# Nanobody variants against a tRNA-uridine aminocarboxypropyltransferase

The target is tRNA-uridine aminocarboxypropyltransferase from Marinomonas.

Target sequence: MSSRCYCENCHFLSVMCVCPWRPKLATPLQILVLQDPKERRHAKNTVSLLSLALPSVRCIVIENEQIMVHTLESLDRIRWRLVFPSDNALSIESLPASDKRQIEGLIFLDATWRKAKKWYFSYAILQSFQSVCFSFAPAGEYRIRKSPSTQALSTLEACAYAIEQVSNNDMQPLRRFMQQAQQWQWRQQPSEHQHNTHTVLTDSRDSNDGKTNRD

Starting nanobody, numbered sequentially along the chain: QWQLVESGGGLVQAGGSLRLSCTASGFTVSEVAMGWYRQTAGNEREWVAAITTTGRLTYADSVKGRFTISRDNAKNTVYLQMNSLKPEDTAVYYCAAPPLRRNRKSENGNYWGQGTPVTVSS

A model of the two together, with the target as the first chain:
Amino acid sequence: MSSRCYCENCHFLSVMCVCPWRPKLATPLQILVLQDPKERRHAKNTVSLLSLALPSVRCIVIENEQIMVHTLESLDRIRWRLVFPSDNALSIESLPASDKRQIEGLIFLDATWRKAKKWYFSYAILQSFQSVCFSFAPAGEYRIRKSPSTQALSTLEACAYAIEQVSNNDMQPLRRFMQQAQQWQWRQQPSEHQHNTHTVLTDSRDSNDGKTNRD
Amino acid sequence: QWQLVESGGGLVQAGGSLRLSCTASGFTVSEVAMGWYRQTAGNEREWVAAITTTGRLTYADSVKGRFTISRDNAKNTVYLQMNSLKPEDTAVYYCAAPPLRRNRKSENGNYWGQGTPVTVSS
Repeated sequence: MSSRCYCENCHFLSVMCVCPWRPKLATPLQILVLQDPKERRHAKNTVSLLSLALPSVRCIVIENEQIMVHTLESLDRIRWRLVFPSDNALSIESLPASDKRQIEGLIFLDATWRKAKKWYFSYAILQSFQSVCFSFAPAGEYRIRKSPSTQALSTLEACAYAIEQVSNNDMQPLRRFMQQAQQWQWRQQPSEHQHNTHTVLTDSRDSNDGKTNRD
Repeated sequence: QWQLVESGGGLVQAGGSLRLSCTASGFTVSEVAMGWYRQTAGNEREWVAAITTTGRLTYADSVKGRFTISRDNAKNTVYLQMNSLKPEDTAVYYCAAPPLRRNRKSENGNYWGQGTPVTVSS
């Protein structure tokens, strides 16, 4: 317990600190992420990385309907869009420039596909926003349906893509940050499994196993 | 009734070039985002390139620097210029257009052409 130290800036364990790769990004868009509590604690969830790269991002953990309604009820239905592939979603790539200029905020659902659908169809307040979807996201939507793992890669990548489509800001630095951060963190990930087939390990994983090349 | 017709496929040697065309009817190509996909036998369609209504171009990593998507509004046509072709570019190439609103009848949310085969020989 007390042997673990956390970075005061990124809030990861010090050995998992991602600050060296953190970009300084900004967007004129307001970004709101509604997060399933089950997604928040997963080590590979990318919303924490997104928030580090884009400090203006708001992430609200949705524990119940009251929080959902309170978070959304004041938002302008004309100037906010929900990123969700509803039956009436508009293709974000096909929006005319006038619509893109009107958009001031985007709402993302950080949840499994099953949970996101349940939220959308259960909560009328979500349905009150015009949805947008991605028509040319190359495997993202399909991967989400087959195996929506805790790869919050889809949430961070979805946000990067949507910002680029609406505002023309270049978000490639955000994607590079995620790649660098995950490569670093997975290299140093502690083993949580007993290695029953490795009864003769000469070194523990807590010593020297995670030798890394920085740079 | 939106229709997409691809053309320009064929056999080409590695290192060669082809230009694919996709002519649309029933809608104006400048008012809808347009994309190219490709498919090898037994696999799902793979996204290749897209052009948005505002002119933003995006490409899959495997084709960046070699392929260029463009649009000719007077001909209502989208092109895919494929340079420095490799044998792994061999596929059936499909033009795609999303409806303005998503609907259940579109495969993966797109209208598709019938495809144009491209073979890159080594």

All structures and effects on binding here are computed predictions, with nothing measured in an assay.

## Trial 1: Tyr33 and Asp101

Tyrosine in place of the binder's Ala33, with aspartate in place of Arg101, is predicted to impair binding severely. In the starting design, Ala33 nestles against the target's Glu93, Ser94 and Phe136, and Arg101 hydrogen-bonds to the backbone of target Asn88. The variant cannot be placed reliably, so crowding by the tyrosine is only an inference.

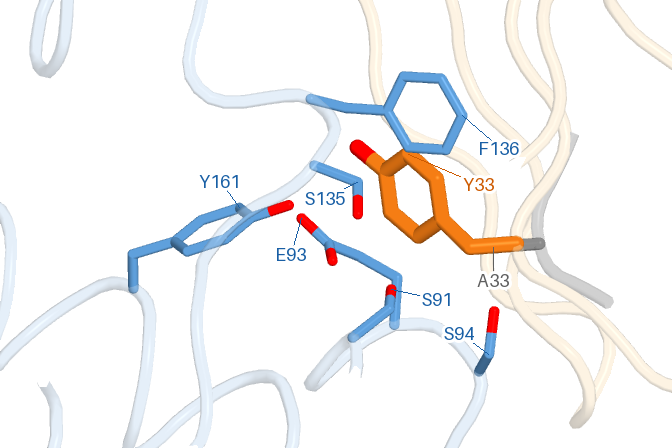
Tyrosine (orange) in place of Ala33 (gray), overlaid on the earlier pose, with target Glu93, Ser94 and Phe136 (blue). Dashes in these pictures mark polar contacts in a single prediction; the text goes by what most predictions agree on, which may be fewer bonds.

## Trial 2: Arg33, Met101 and Lys110

With arginine in place of Ala33, methionine in place of Arg101 and lysine in place of Asn110, the binder comes out far behind in the prediction. Its pose is uncertain. Asn110 has no stable contact to lose, so suspicion falls more on the long side chain at 33.

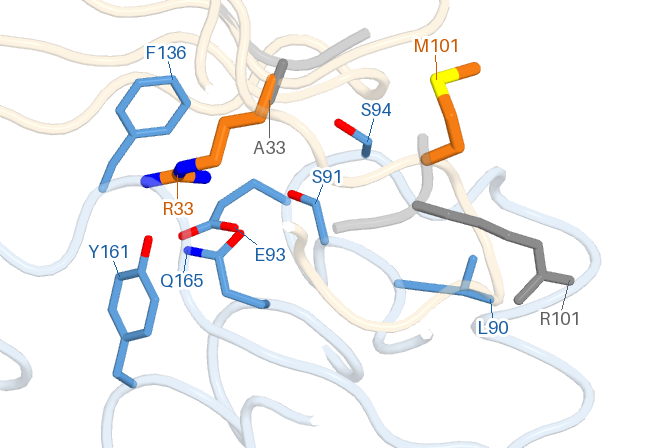
Arg33 and Met101 overlaid on the earlier pose, near target Leu90, Glu93 and Phe136.

## Trial 3: His35, Lys100 and Ser110

Histidine in place of Gly35, lysine in place of Leu100 and serine in place of Asn110 are together predicted to be very harmful. Gly35 grazes target Phe136, and Leu100 brushes target residues 89 to 91. Histidine may not fit beside the phenyl ring, though no dependable pose confirms this.

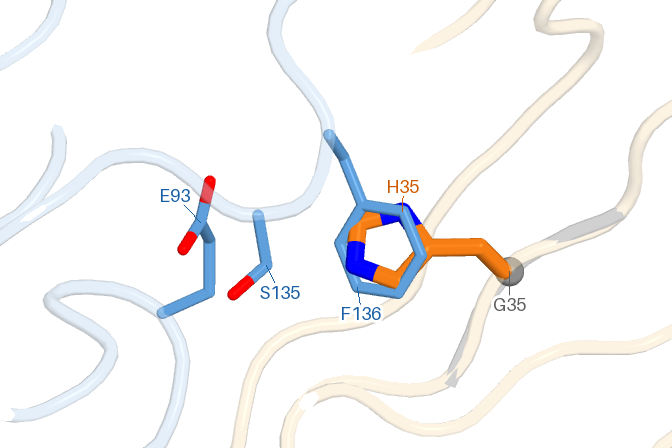
His35 overlaid on the earlier pose, beside target Ser135 and Phe136.

## Trial 4: Asn35 and Lys101

Asparagine in place of Gly35, plus lysine in place of Arg101, is predicted to be strongly deleterious. No convincing complex emerges. Lysine preserves the charge near target Asn88, which hints that the trouble is a new side chain next to target Phe136.

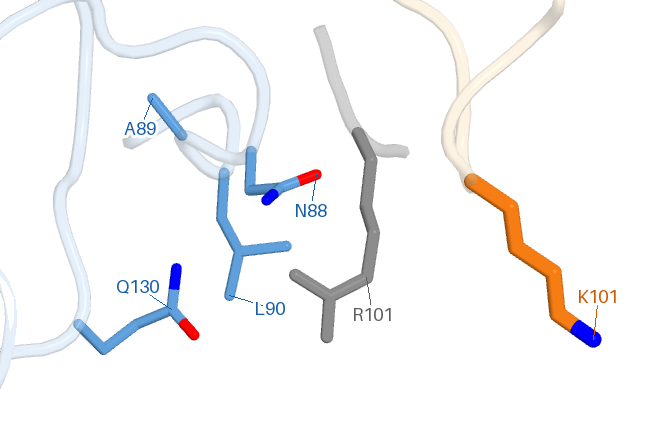
Lys101 overlaid on the earlier pose, near target Asn88, Ala89 and Leu90.

## Trial 5: Val53 and Leu101

Valine in place of Thr53 and leucine in place of Arg101 are predicted to be neutral, and the starting design remains the current lead. Valine loses threonine's hydroxyl bonds but keeps the backbone bond to target Glu93 and the packing against target Ser94. Leucine gives up the bond to target Asn88. That bond seems dispensable, suggesting that its loss does not explain the earlier setbacks.

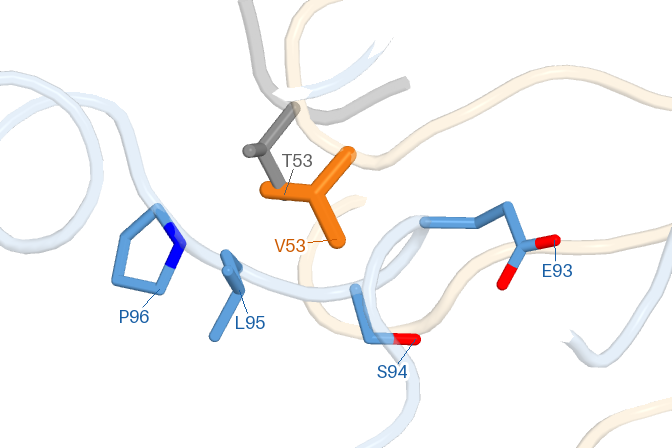
Valine in place of Thr53, with target Glu93, Ser94 and Leu95.

## Trial 6: Leu102 and Gln104

A variant with leucine in place of Arg102 and glutamine in place of Arg104 comes out behind in the prediction. Arg102 hydrogen-bonds to the target backbone at Pro85 and Ala89, while Arg104 has no lasting partner. Losing Arg102's contacts may matter, but the new pose is too doubtful to tell.

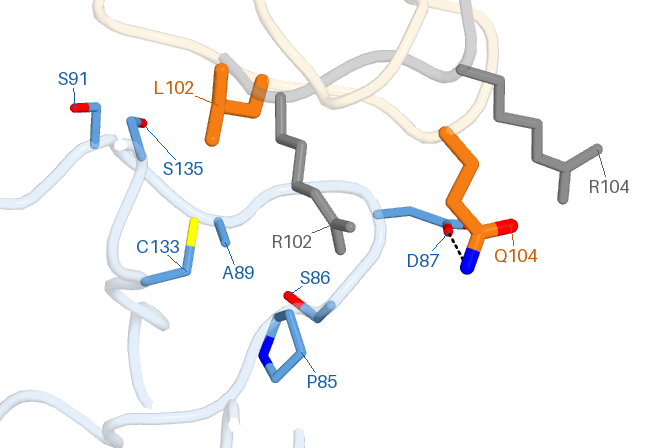
Leu102 and Gln104, with target Pro85, Asp87 and Ala89.

## Trial 7: Val53, Arg100 and Pro102

Valine in place of Thr53, arginine in place of Leu100 and proline in place of Arg102 are predicted to improve binding, giving a new current lead. The binder shifts. Where leucine makes only glancing contact, Arg100 lies against target Leu90 and Pro96, pairs backbones with target Ser91 and forms a salt bridge with target Asp99.

Val53 and Pro102 touch the target only lightly, and the binder's Trp47, Thr52 and Thr54 lose some packing, while its Ala96 reaches target Phe136. Proline may stiffen the CDR3 loop in a useful shape, but no edit can be credited alone.

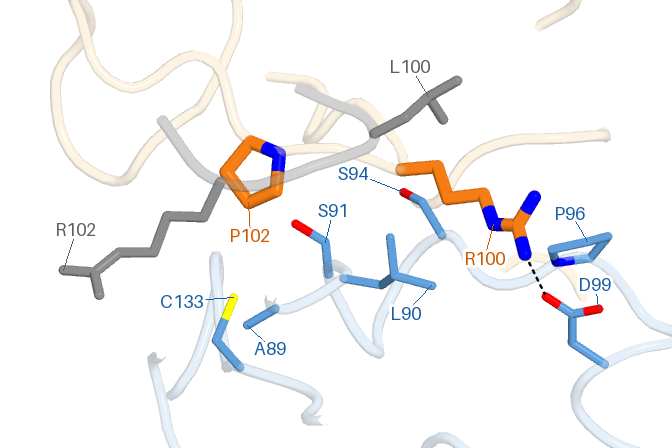
Pro102 and Arg100, with target Leu90, Ser91, Pro96 and Asp99.

## Trial 8: Thr53 and Ala98

Threonine in place of Val53, with alanine in place of Pro98, is predicted to be beneficial, and both edits are carried forward. Threonine regains its packing against target Ser94 and its bond to the backbone of target Leu95. Alanine keeps proline's contacts with target Ser94 and Phe136, and the binder's Ala33 and Thr54 gain packing. The restored hydroxyl or a less constrained loop could be responsible.

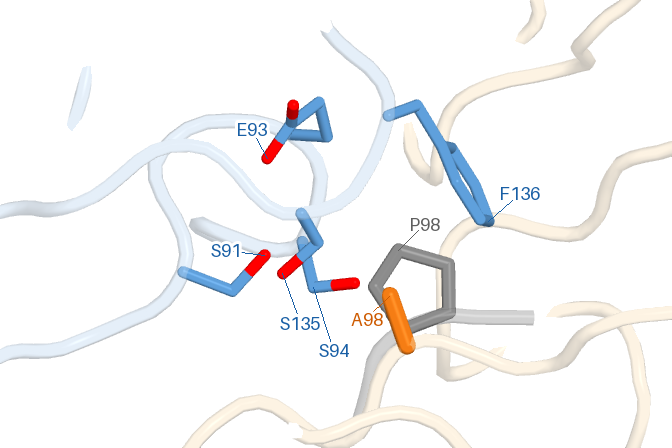
Alanine in place of Pro98, with target Ser94, Ser135 and Phe136.

## Trial 9: Phe53 and Tyr99

Phenylalanine in place of Thr53 and tyrosine in place of Pro99 are predicted to impair binding sharply. Both original residues sit by target Ser94, threonine closely and proline loosely. The variant has no trustworthy pose, and the aromatic rings may simply be too large here.

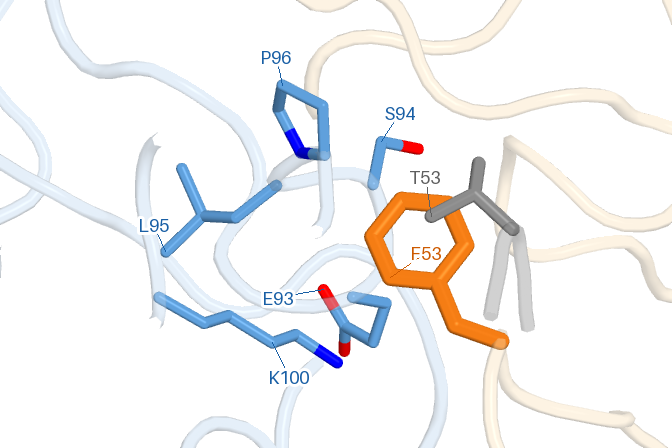
Phenylalanine in place of Thr53, with target Glu93, Ser94 and Leu95.

## Trial 10: His33 and Trp100

With histidine in place of Ala33 and tryptophan in place of Arg100, the design falls far behind in the prediction. Both positions leave the patch around target Ser91 and Ser94. In a different pose, His33 bonds to target Tyr6, and Trp100 meets target Met1, Tyr6 and His11. The move suggests that the original site cannot accommodate the pair.

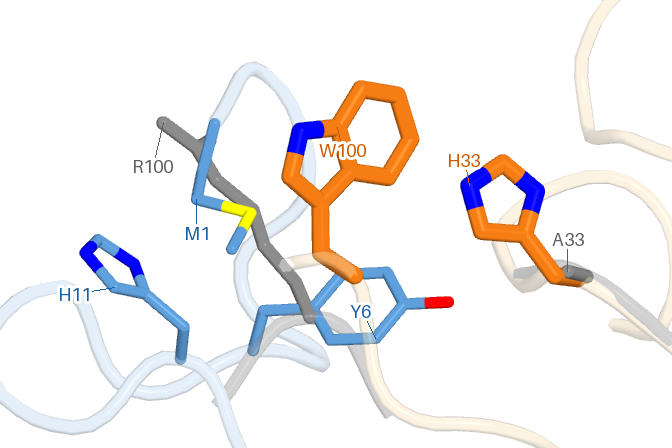
Trp100 and His33 by target Met1, Tyr6 and His11, with the old binder overlaid on the new pose.

## Trial 11: Tyr54 and Gly102

Tyrosine in place of Thr54, alongside glycine in place of Pro102, is predicted to be highly deleterious. Tyrosine stays against target Lys100 and trades packing at target Ala97 for hydrogen bonds to target Gln165. Glycine loses most of the contact that proline now makes with target Ile144, and binder Ala33 loses its packing against target Ser94. Poorer fit and a looser loop may outweigh the new bonds.

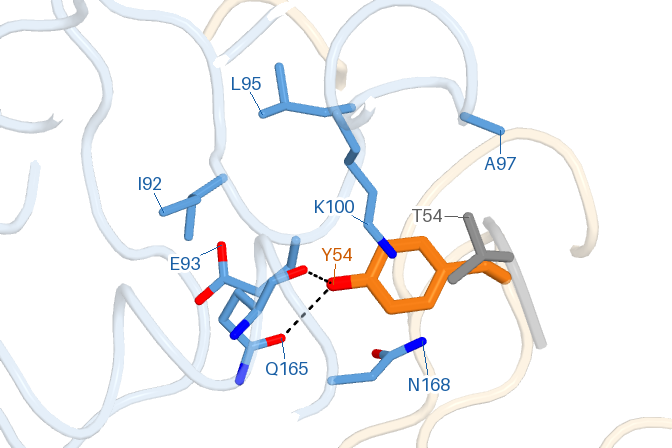
Tyrosine in place of Thr54, with target Ala97, Lys100 and Gln165.

## Trial 12: Val33 and Trp108

Valine in place of Ala33 and tryptophan in place of Asn108 are predicted to be very harmful. In the current lead, Asn108 hydrogen-bonds to target Arg143 and the backbone of target Ile144. The variant's placement is unresolved. Tryptophan may disrupt those bonds, or even valine may overfill alanine's space by target Phe136.

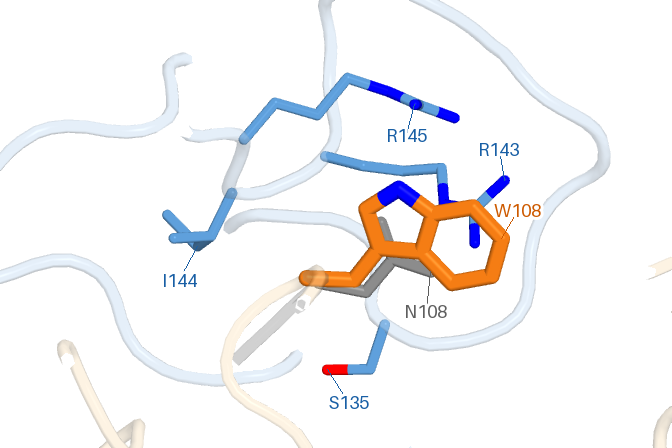
Trp108 overlaid on the earlier pose, near target Arg143, Ile144 and Arg145.

## Trial 13: Val53 and Lys56

Valine in place of Thr53, with lysine in place of Arg56, is predicted to be harmless but no better, so neither is kept. Valine drops the bond to target Leu95 and pairs backbones with target Glu93. Lysine rests against target Glu164, which arginine only skims. These conservative exchanges appear to balance out.

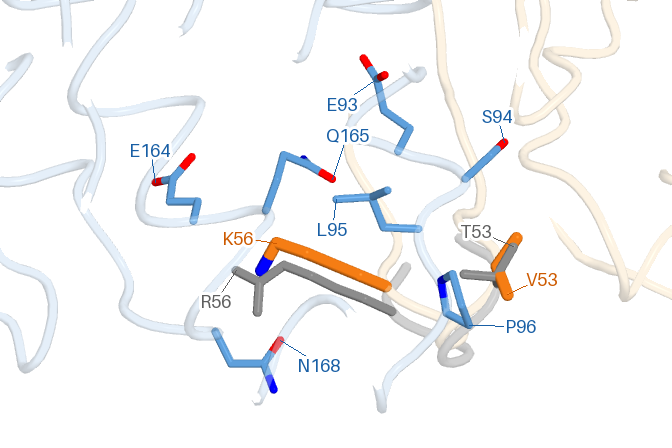
Val53 and Lys56, with target Glu93, Ser94 and Glu164.

## Trial 14: Leu100 and Leu110

Leucine in place of both Arg100 and Asn110 comes out ahead in the prediction, and this variant becomes the current lead. Leu100 gives up the salt bridge to target Asp99, keeps the backbone bond to target Ser91 and settles against target Leu90, Ser94 and Leu95. Leu110 exchanges a bond to the backbone of target Ser135 for contact with target Phe136. Covering more nonpolar surface plausibly repays the lost polar contacts, though each leucine's share is unknown.

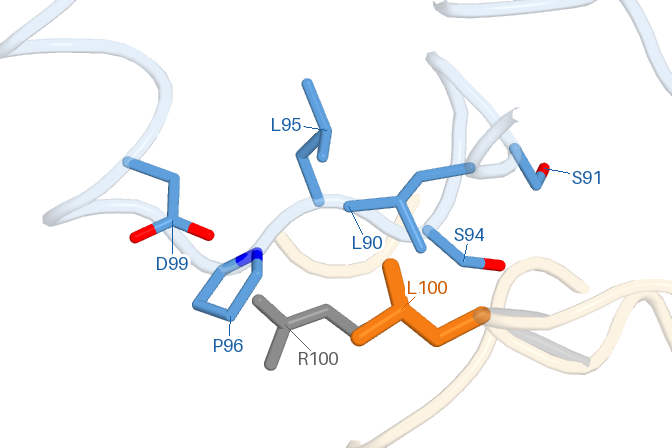
Leucine in place of Arg100, with target Leu90, Ser94, Leu95 and Asp99.

## Trial 15: Gln56, Leu96 and Gln109

Glutamine in place of Arg56, leucine in place of Ala96 and glutamine in place of Gly109 are predicted to impair binding. Gln56 adds hydrogen bonds to target Lys100 and Asn168, while Gln109 finds no stable partner. Leu96 touches target Phe136 as alanine does, but binder Leu110 loses that ring, perhaps displaced by the added bulk.

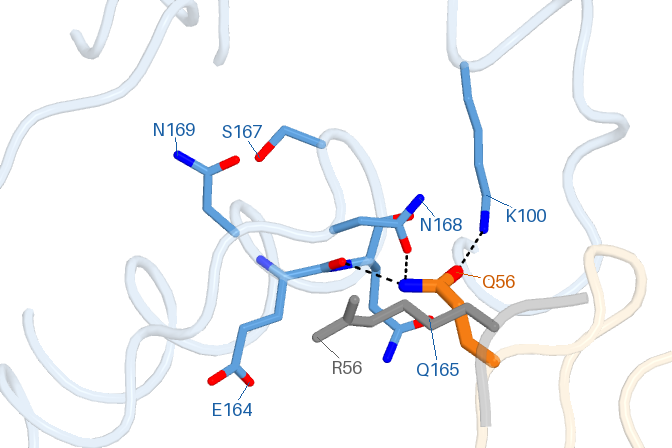
Glutamine in place of Arg56, with target Lys100, Glu164 and Asn168.

## Trial 16: Ile97 and Ser99

Isoleucine in place of the binder's Ala97 and serine in place of Pro99 are predicted to be strongly deleterious. Contacts do not explain this, since neither original residue does much at the interface and the variant lacks a reliable pose. The two may instead support the shape of CDR3.

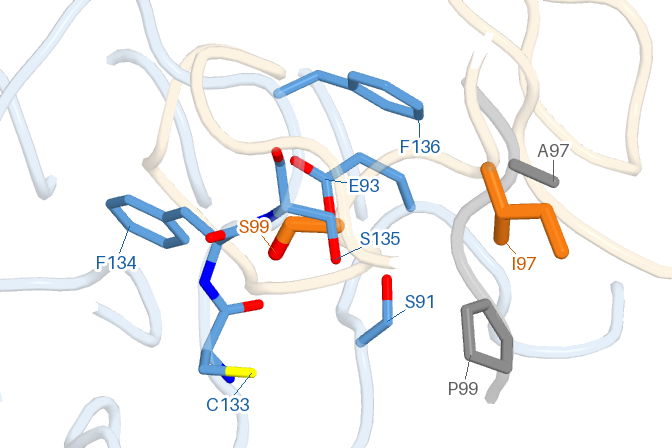
Ser99 and Ile97 overlaid on the earlier pose, near target Ser91, Ser135 and Phe136.

## Trial 17: Asn56, Tyr104 and Trp107

With asparagine in place of Arg56, tyrosine in place of Arg104 and tryptophan in place of Glu107, the binder comes out behind in the prediction. Asparagine still bonds to the backbone of target Glu164 but loses the packing there. Tyrosine touches target Asp87 without the salt bridge and hydrogen bond that Arg104 now makes. Neither residue at 107 holds a contact, so the losses at the two acidic residues are the likelier cause.

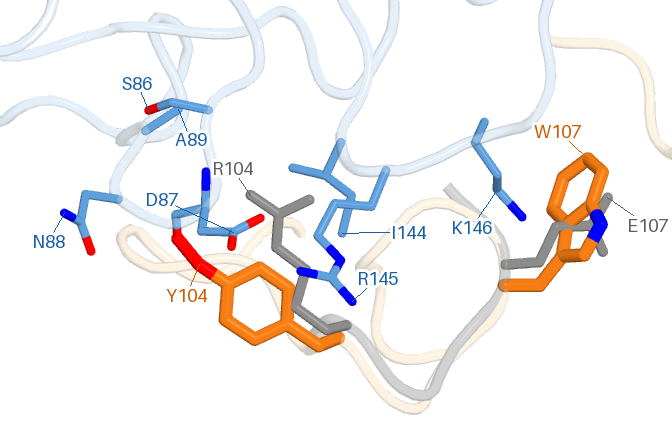
Tyr104 and Trp107, with target Asp87, Ile144 and Arg145.

## The resulting design

The best design is the one from trial 14, which comes out far ahead of the start in the prediction and has a confidently modelled interface. Its net edits are alanine in place of Pro98, proline in place of Arg102 and leucine in place of Asn110.

Final sequence: QWQLVESGGGLVQAGGSLRLSCTASGFTVSEVAMGWYRQTAGNEREWVAAITTTGRLTYADSVKGRFTISRDNAKNTVYLQMNSLKPEDTAVYYCAAAPLRPNRKSENGLYWGQGTPVTVSS

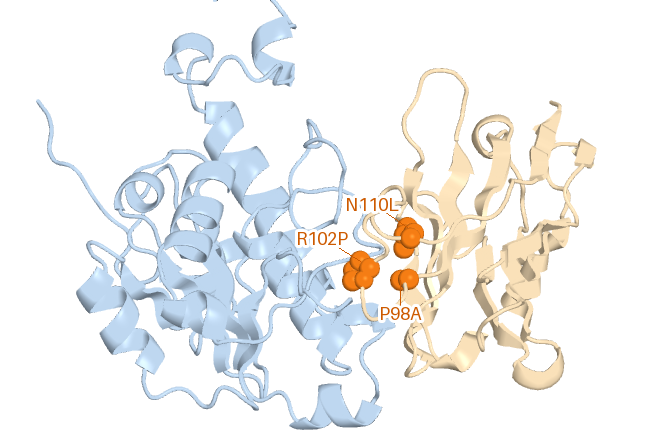
The final complex, with the target pale blue, the binder pale orange and side chains that differ from the start as orange spheres.

## What this target wants from a binder

The predictions favor a close, largely nonpolar enclosure of target Phe136, built from the binder's aromatic Tyr37 and Trp47, its alanines at 33, 50, 96 and 98, and Leu110. Along target residues 90 to 100, they favor leucine at binder position 100 and compact threonines at 53 and 54, with valine tolerated at 53.

Around this core, the best model sets binder Pro102 against target Ile144 and uses polar partners elsewhere: Arg104 for target Asp87, Arg56 for target Glu164, and Glu44 and Asn108 for target Arg145. Lysine at 56 and leucine at 101 appear tolerable in earlier leads.

The predictions disfavor variants that enlarge binder Ala33, Gly35, Ala96 or Ala97, replace Pro99, or put aromatic rings at 53, 54 or 108. Each of these edits comes with others, so the warning is firmest at Ala33, where every larger residue tried belongs to a variant predicted to bind far worse. Overall, snug packing appears to count for more than extra hydrogen bonds.